Designing an antibody against a YCII-related domain

How can an antibody grip a surface where opposite charges sit side by side, next to exposed backbone and a small hydrophobic patch? This site on a YCII-related domain-containing protein poses that problem: its polar groups need partners to replace the water they lose, while its nonpolar groups need a close fit. All structures and outcomes here reflect how a prediction model sees the interface, and none comes from a laboratory measurement.

Target sequence: MAWFIKTETFRWPHSQLLPHLRAHHRWVERLRGEGVVISSGYLVDDESRPGGGGLLLLQAEDHAAAEALVRQDPMVLSGGVDWRLQGWKPAVGDLGVH

Starting antibody variable domains: VH: EVQLVESGGGLVKPGGSLRLSCAASGFTLSDYVMHWVRQAPGKGLEWVSSIIWIVGLRYYADSVKGRFTISRDNSGNSLFLQMNSLRVEDTAVYYCARGTSYFENDELIILFGNWGQGTLVTVSS VL: QSVLTQTPSASGTPGQRVTISCSGSRSNIDENFVYWFQQFPGAAPQLLIYRADKRPSGVPARFSGSKSDTSASLAISGLRSEDEAHYYCAARDRSRNTTVFGGGTKVTVL

Computed backbone of the complex, before any changes:
Amino acid sequence: MAWFIKTETFRWPHSQLLPHLRAHHRWVERLRGEGVVISSGYLVDDESRPGGGGLLLLQAEDHAAAEALVRQDPMVLSGGVDWRLQGWKPAVGDLGVH
Amino acid sequence: EVQLVESGGGLVKPGGSLRLSCAASGFTLSDYVMHWVRQAPGKGLEWVSSIIWIVGLRYYADSVKGRFTISRDNSGNSLFLQMNSLRVEDTAVYYCARGTSYFENDELIILFGNWGQGTLVTVSS
Amino acid sequence: QSVLTQTPSASGTPGQRVTISCSGSRSNIDENFVYWFQQFPGAAPQLLIYRADKRPSGVPARFSGSKSDTSASLAISGLRSEDEAHYYCAARDRSRNTTVFGGGTKVTVL
Repeated sequence: MAWFIKTETFRWPHSQLLPHLRAHHRWVERLRGEGVVISSGYLVDDESRPGGGGLLLLQAEDHAAAEALVRQDPMVLSGGVDWRLQGWKPAVGDLGVH
Repeated sequence: EVQLVESGGGLVKPGGSLRLSCAASGFTLSDYVMHWVRQAPGKGLEWVSSIIWIVGLRYYADSVKGRFTISRDNSGNSLFLQMNSLRVEDTAVYYCARGTSYFENDELIILFGNWGQGTLVTVSS
Repeated sequence: QSVLTQTPSASGTPGQRVTISCSGSRSNIDENFVYWFQQFPGAAPQLLIYRADKRPSGVPARFSGSKSDTSASLAISGLRSEDEAHYYCAARDRSRNTTVFGGGTKVTVL
């Protein structure tokens, strides 16, 4: 199992993304309930201003599996975000990400 | 109709191997979390292994780690449990089961709902 | 060595109420992903209660579930001879990231 980070930047106004954000949170909650190791959070700018984006942290067997899961994300399916998926290899520390 | 049918059980000596199969019908097996659960004679239920297909995540009970491998058949809609280095305490009926999840009235539902009939594994000298 | 603890047996006469207890921890029963299964001899377990207190379609209303803190209970009101079976609690366990089971309770109808 390996760690992956999906980051996204909002292309649409937050109000237009709200239904997709609700669907995204339900999707993450369901996956966590099934035993997937995944966490979702917001990205903000240096002044904590809205209009940033999101970060999804997950475990998957490989990049192809992580990408297959990420392409089911309601935020990605909306077309309202630009996103990228990168592997993350922990080197130092233990934040207990769940 | 959802059906799960286990097979591959039998009598084996300690240190031996068996491969269990679970044939699924009425659903696409790779869309669901799948489990193996066992029940020793006269004993309770013990979770053995699970697979979460979309991420390739496999979980094992400590009692079977390194000896058992859960896997899937991409073409046959079948779940497998490869059991190596079998011990007498592995003697049990082995069930496969389907996990599902959905929202009902804003409540998350996680079910452990559809079970096969089981297949008996006997490990004896 | 069951993760959840159940009393091994309970009994009653037809028409009585029987209650089965299941004791766990903050990593499992404290959440609402709690199940009860009914198992007749020679058969696979069948789901009786999910999410602590919900009944699947076809399960009689005389079966009810509840939980408080780290314990769960199954009640059988109006006990019938066909209720004689083994009953298992189960719960999703956060620390193990899987489902854990109780040791079972044999219900005898006298």

Numbering runs sequentially along each chain and follows no antibody convention. Each mutant is made from, and compared with, the incumbent, meaning the best design so far.

1. What happens with heavy-chain Ile52Gly and Ser101Thr? Ile52 rests against target Gly35 and Val36, while Ser101 touches target Arg30 and hydrogen-bonds to Glu34. The mutant is a far poorer predicted binder, with no reliable placement on the target. Glycine removes a packing side chain and threonine may crowd a polar contact, but either could be responsible.

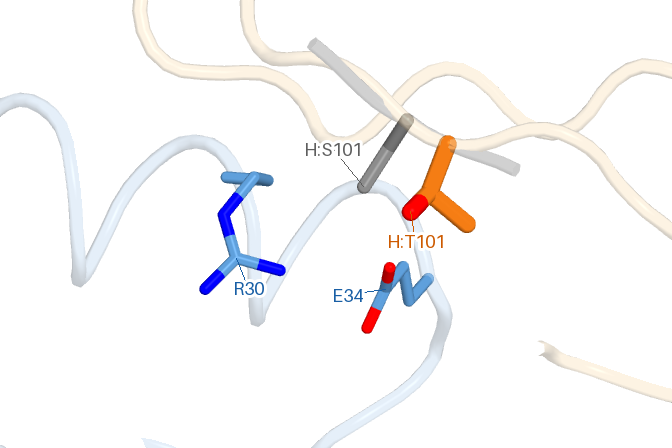
Heavy-chain Ser101Thr is overlaid on the earlier pose, with the old side chain gray, the new one orange, and target Arg30 and Glu34 blue. Dashes in these pictures mark polar contacts in a single prediction; a bond that most other predictions lack is treated as absent in the text.

2. How do heavy-chain Tyr59Thr and Leu108Asn fare? Tyr59 hydrogen-bonds to the backbone of target Gly35, and Leu108 lies against target Glu29 and Arg30. Together they give a much poorer predicted binder, whose position is uncertain. Threonine probably lacks the reach for that bond, and asparagine may cover the target side chains' carbon stems less well.

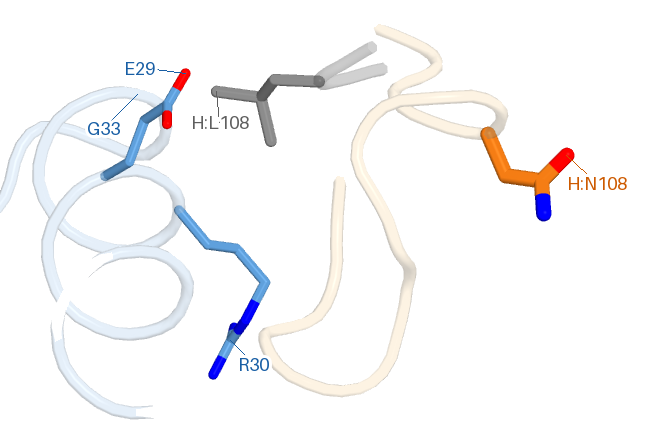
Heavy-chain Leu108Asn is overlaid beside target Glu29, Arg30 and Gly33.

3. What about heavy-chain Ser101Gln and Ile110Ser? Ser101 bonds to target Glu34, and Ile110 covers target Gly33. This is a far poorer predicted binder, and the model finds no convincing arrangement. Glutamine may be too long for serine's place, while a serine at 110 may leave the glycine uncovered.

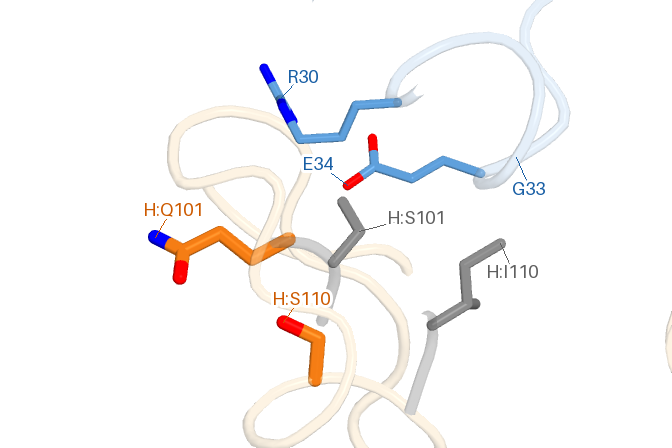
Heavy-chain Ser101Gln and Ile110Ser are overlaid near target Arg30, Gly33 and Glu34.

4. What follows from heavy-chain Ser101Asn and Phe103Met? The serine meets target Arg30 and Glu34, and the phenylalanine leans on target Arg26 and Glu29. The result is a much poorer predicted binder, without trustworthy contacts to inspect. Altered hydrogen-bond geometry and the loss of a flat ring are both plausible causes.

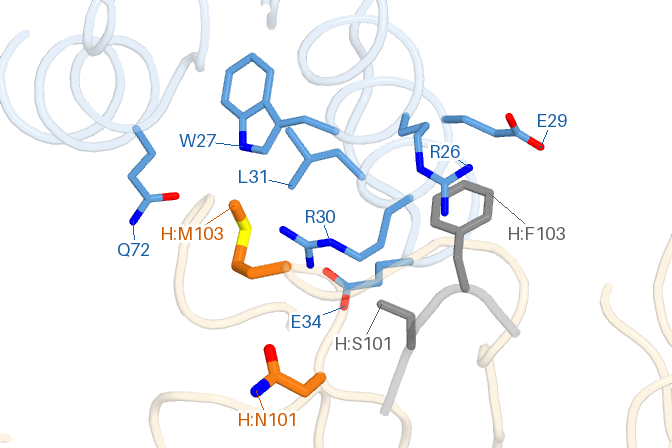
Heavy-chain Ser101Asn and Phe103Met are overlaid near target Arg26, Glu29, Arg30 and Glu34.

5. What do heavy-chain Tyr59Met and Ser101Ala do? The original residues hydrogen-bond to the target's Gly35 backbone and Glu34, respectively. The pair makes a far poorer predicted binder that cannot be placed with confidence. Both changes delete a hydroxyl, suggesting that at least one of those bonds matters.

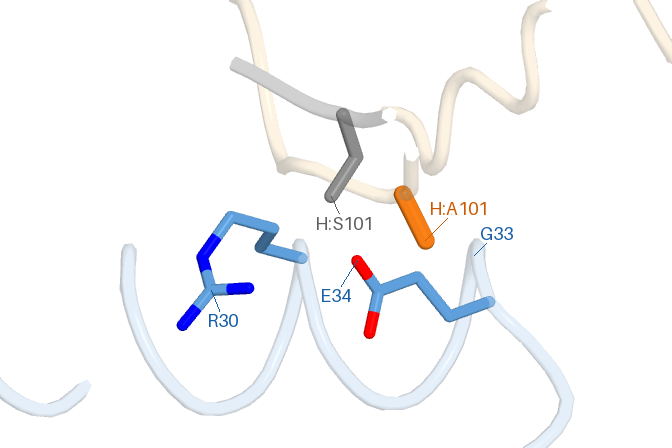
Heavy-chain Ser101Ala is overlaid beside target Arg30, Gly33 and Glu34.

6. How does the design respond to heavy-chain Ile54Val and Val55Ser? Ile54 touches target Ala68 and Leu69. Val55 nestles among target Val36, Ala60 and Leu69, with a backbone-to-backbone hydrogen bond to Glu61. The mutant is a poorer predicted binder. Val54 only grazes target Gln72, and Ser55 retains just Leu69. Other contacts shift, and the links from heavy-chain Tyr59 to target Gly35 and heavy-chain Asp106 to target Arg22 disappear. Less hydrophobic bulk probably lets the loop slip.

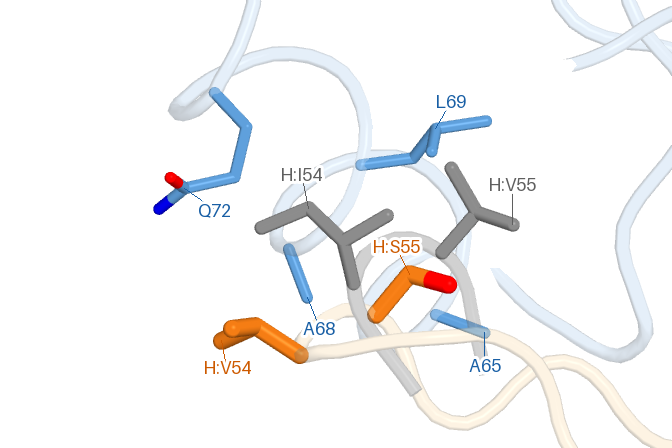
Heavy-chain Ile54Val and Val55Ser appear near target Ala65, Ala68, Leu69 and Gln72, with the old binder overlaid on the new pose.

7. What comes of heavy-chain Ile54Leu and Leu108Lys? Ile54 contacts target Ala68 and Leu69, and Leu108 contacts target Glu29 and Arg30. A much poorer predicted binder results, with no dependable pose. Lysine might be repelled by Arg30, or leucine's different branching might fit badly at 54.

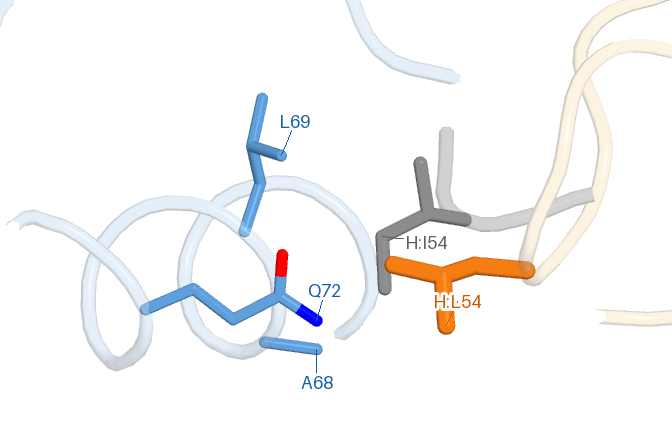
Heavy-chain Ile54Leu is overlaid beside target Ala68, Leu69 and Gln72.

8. What if the changes are heavy-chain Leu57Met and Phe103Leu? Leu57 touches target Met1, while Phe103 lies along target Arg26 and Glu29. This mutant is a far poorer predicted binder, and its placement is unresolved. Both positions stay hydrophobic, so shape seems to matter at one or both.

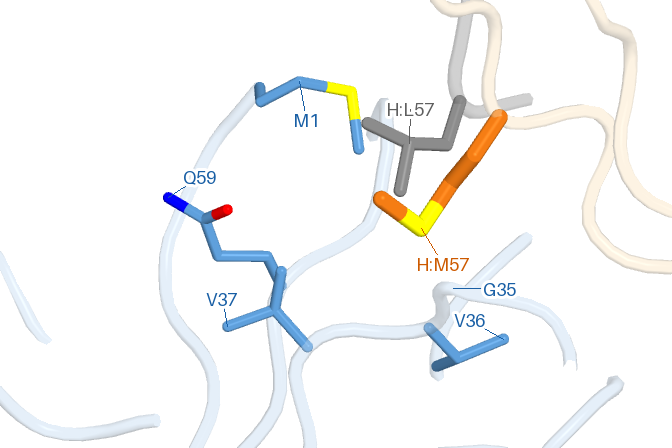
Heavy-chain Leu57Met is overlaid near target Met1, Val37 and Gln59.

9. Where do heavy-chain Ile52Val and Leu57Lys lead? Ile52 sits against target Gly35 and Val36, and Leu57 against target Met1. The mutant is a better predicted binder and becomes the incumbent, carrying both changes forward. Val52 keeps the same partners, while Lys57 still touches Met1 and adds a hydrogen bond to target Gln59. Heavy-chain Tyr59 also settles against Gly35. Lysine's carbon stem and polar tip may suit this mixed surface, though valine could share the credit.

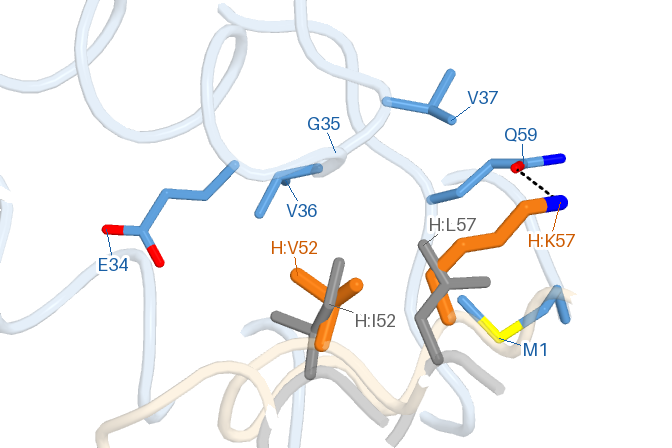
Heavy-chain Ile52Val and Leu57Lys appear with target Met1, Gly35, Val36 and Gln59.

10. What is the effect of heavy-chain Trp53Lys and Ile54Val? Trp53 spans target Arg30, Leu31, Glu34 and Leu69, hydrogen-bonding to Glu34, and Ile54 meets target Ala68 and Leu69. The outcome is a better predicted binder, so both changes enter the incumbent. Lys53 touches Leu31 and forms a salt bridge with Glu34, while Val54 adds target Ala65 to the earlier contacts. The bridge may outweigh lysine's closeness to positive Arg30 and the lost contact between heavy-chain Leu108 and target Glu29. Ile54Val also appeared in mutant 6, so its own contribution is unclear.

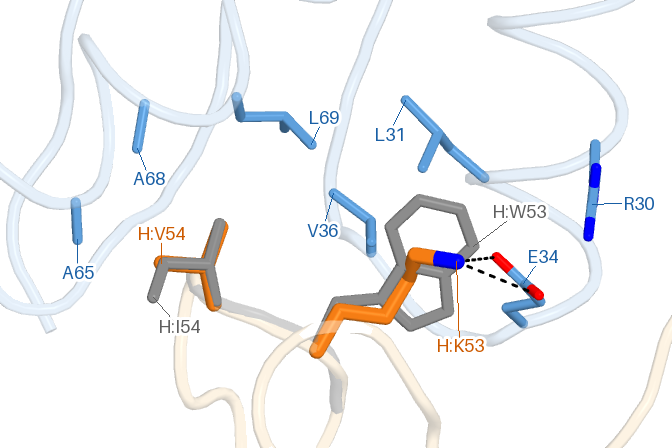
Heavy-chain Trp53Lys and Ile54Val appear with target Arg30, Leu31, Glu34, Ala65, Ala68 and Leu69.

11. How do heavy-chain Val54Gln and Ser101Arg turn out? Val54 sits among target Ala65, Ala68 and Leu69, and Ser101 now hydrogen-bonds to both target Arg30 and Glu34. They yield a far poorer predicted binder with no credible pose. Glutamine brings a polar group to a nonpolar patch, and arginine may crowd or repel Arg30.

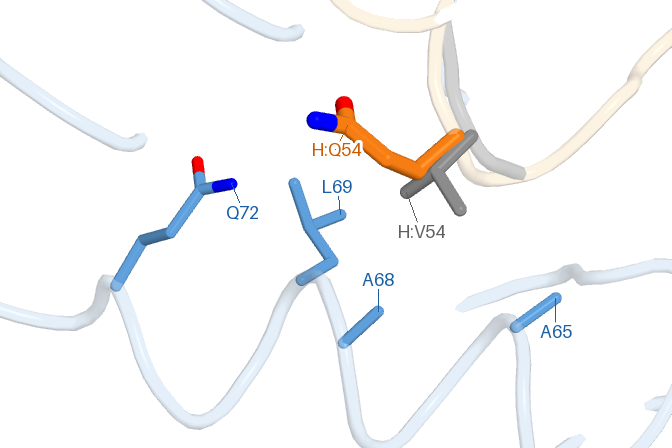
Heavy-chain Val54Gln is shown with target Ala65, Ala68, Leu69 and Gln72.

12. What happens with heavy-chain Arg58Asp and Ile110Met? Arg58 forms a salt bridge with target Glu61, and Ile110 rests on target Gly33. The mutant is a much poorer predicted binder, and its contacts cannot be read reliably. Reversing the charge probably turns attraction into repulsion, although flexible methionine may also contribute.

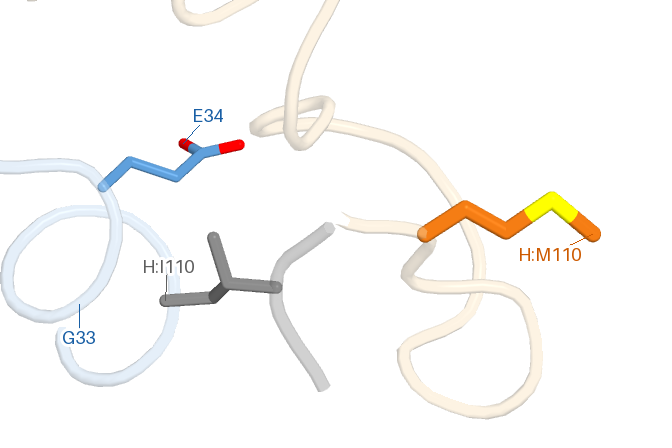
Heavy-chain Ile110Met is overlaid beside target Gly33 and Glu34.

13. What about heavy-chain Lys53Glu and Tyr59Pro? Lys53 touches target Leu31 and pairs with Glu34, while Tyr59 touches and bonds to target Gly35. This is a far poorer predicted binder, lacking a well-defined position. Glutamate would face another negative charge at Glu34, and proline removes the tyrosine hydroxyl and may distort the backbone.

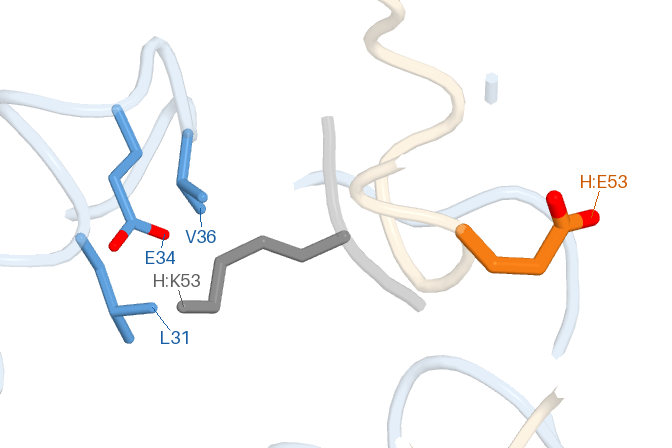
Heavy-chain Lys53Glu is shown with target Leu31, Glu34 and Val36.

14. What do heavy-chain Phe112Leu and light-chain Thr99Trp do? Neither original residue is in consistent contact with the target. The mutant is a better predicted binder, and both changes join the incumbent. Neither new residue makes lasting contact either, so target contacts do not explain the gain. An indirect effect on loop support or chain pairing is possible.

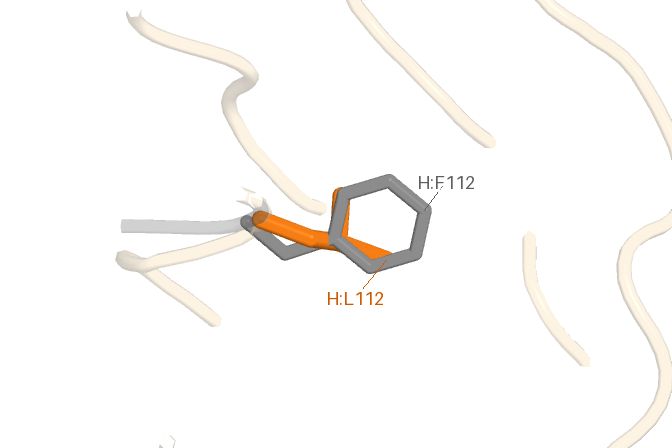
Heavy-chain Phe112Leu is shown, with no target residue near enough to draw.

15. How do heavy-chain Lys57Tyr and Arg58Gln fare? Lys57 touches target Met1 and Val37 and bonds to Gln59, while Arg58 pairs with target Glu61. The result is a much poorer predicted binder. Tyr57 lies against the same neighbours without the hydrogen bond, and Gln58 loses regular contact with the target. Packing alone apparently cannot replace these polar links.

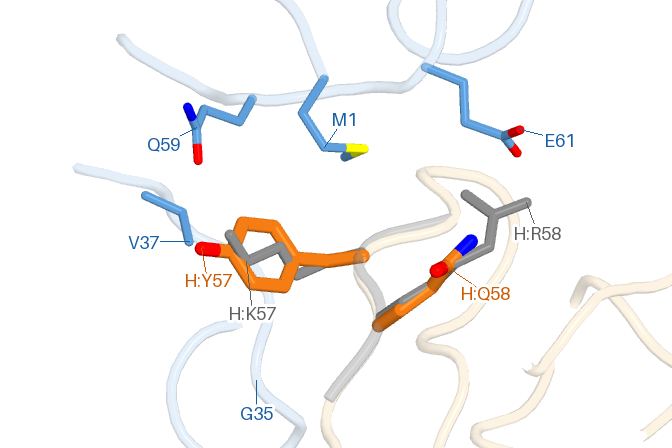
Heavy-chain Lys57Tyr and Arg58Gln appear with target Met1, Val37, Gln59 and Glu61.

16. What follows from heavy-chain Val55His and Phe103Gln? Val55 fits among target Val36, Ala60 and Leu69, and Phe103 covers target Arg26 and Glu29. They make a far poorer predicted binder. His55 keeps the backbone bond to target Glu61 but trades Ala60 for Met1 and Gln59. Gln103 touches Arg26 and bonds to its backbone, but leaves Glu29. The new bond seems insufficient to offset a poorer nonpolar fit.

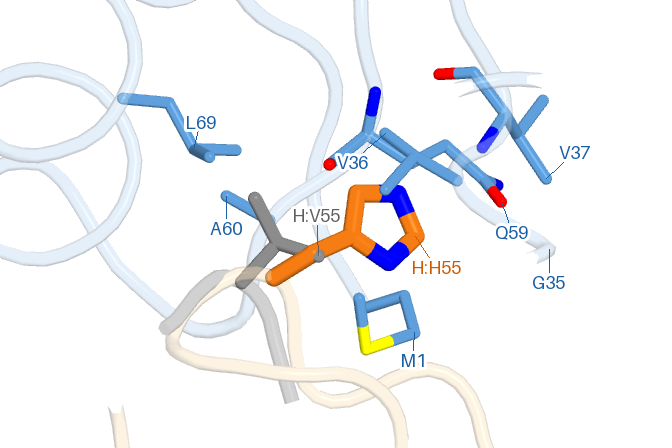
Heavy-chain Val55His is shown with target Met1, Val36, Gln59, Ala60 and Leu69.

17. What comes of heavy-chain Lys53Arg and Ile110Asp? Lys53 touches target Leu31 and bridges to Glu34 near Arg30, while Ile110 covers target Gly33. This mutant is a poorer predicted binder. Arg53 preserves the salt bridge but fits less closely against Glu34, Asp110 only brushes Gly33, and heavy-chain Lys57 loses its bond to target Gln59. Looser packing at either changed position may be the cause.

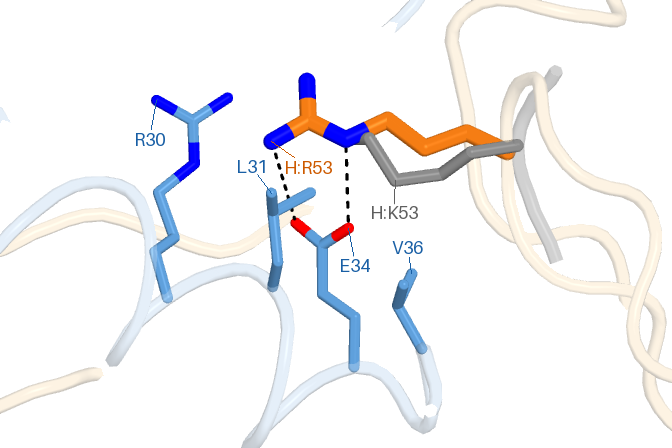
Heavy-chain Lys53Arg is shown with target Arg30, Leu31, Glu34 and Val36.

18. What is the effect of heavy-chain Ser101Asp and Leu108Asp? Ser101 bonds to target Arg30 and Glu34, and Leu108 leans on Arg30. A far poorer predicted binder emerges. Asp101 sits near the like-charged Glu34, and Asp108 has no lasting target contact. Heavy-chain Phe103 loses target Arg26 and Glu29, and heavy-chain Asp106 loses its salt bridge to Arg26. Repulsion and lost packing may together dislodge this loop.

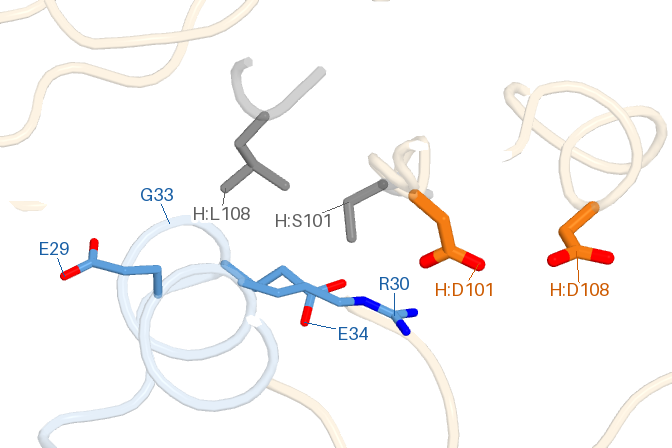
Heavy-chain Ser101Asp and Leu108Asp appear with target Glu29, Arg30, Gly33 and Glu34.

Which design is best overall? Mutant 14 is, with a confidently modelled interface, and it is a far better predicted binder than the start. It carries heavy-chain Ile52Val, Trp53Lys, Ile54Val, Leu57Lys and Phe112Leu, plus light-chain Thr99Trp.

Final sequence: VH: EVQLVESGGGLVKPGGSLRLSCAASGFTLSDYVMHWVRQAPGKGLEWVSSIVKVVGKRYYADSVKGRFTISRDNSGNSLFLQMNSLRVEDTAVYYCARGTSYFENDELIILLGNWGQGTLVTVSS VL: QSVLTQTPSASGTPGQRVTISCSGSRSNIDENFVYWFQQFPGAAPQLLIYRADKRPSGVPARFSGSKSDTSASLAISGLRSEDEAHYYCAARDRSRNTWVFGGGTKVTVL

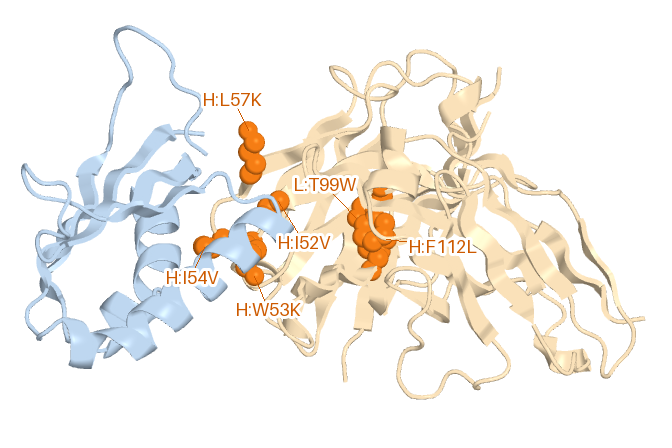
The whole final complex shows the target in pale blue and the binder in pale orange, with side chains that differ from the start as orange spheres.

What does this target want from a binder? Because changes came in pairs, preferences at single positions are inferences. In the second heavy-chain binding loop, the predictions favor compact hydrophobic residues: Val52 against target Gly35 and Val36, and Val54 and Val55 on the patch around target Leu69. Beside them they favor long side chains with polar tips: heavy-chain Lys53, Lys57, Arg58 and Tyr59, meeting target Glu34, Gln59, Glu61 and the Gly35 backbone, respectively.

In the third heavy-chain loop, they favor a small hydroxyl-bearing Ser101 at target Arg30 and Glu34, with Asp106 paired to target Arg26. Aromatic Phe103 and aliphatic Leu108 and Ile110 cover the target helix from Arg26 to Gly33, and light-chain Arg92 bonds to the Gly33 backbone. The predictions argue against replacing heavy-chain Ser101, Tyr59 or Phe103, putting acidic residues opposite target Glu34 or Glu61, and exchanging the nonpolar side chains at heavy-chain 55, 108 and 110 for polar ones.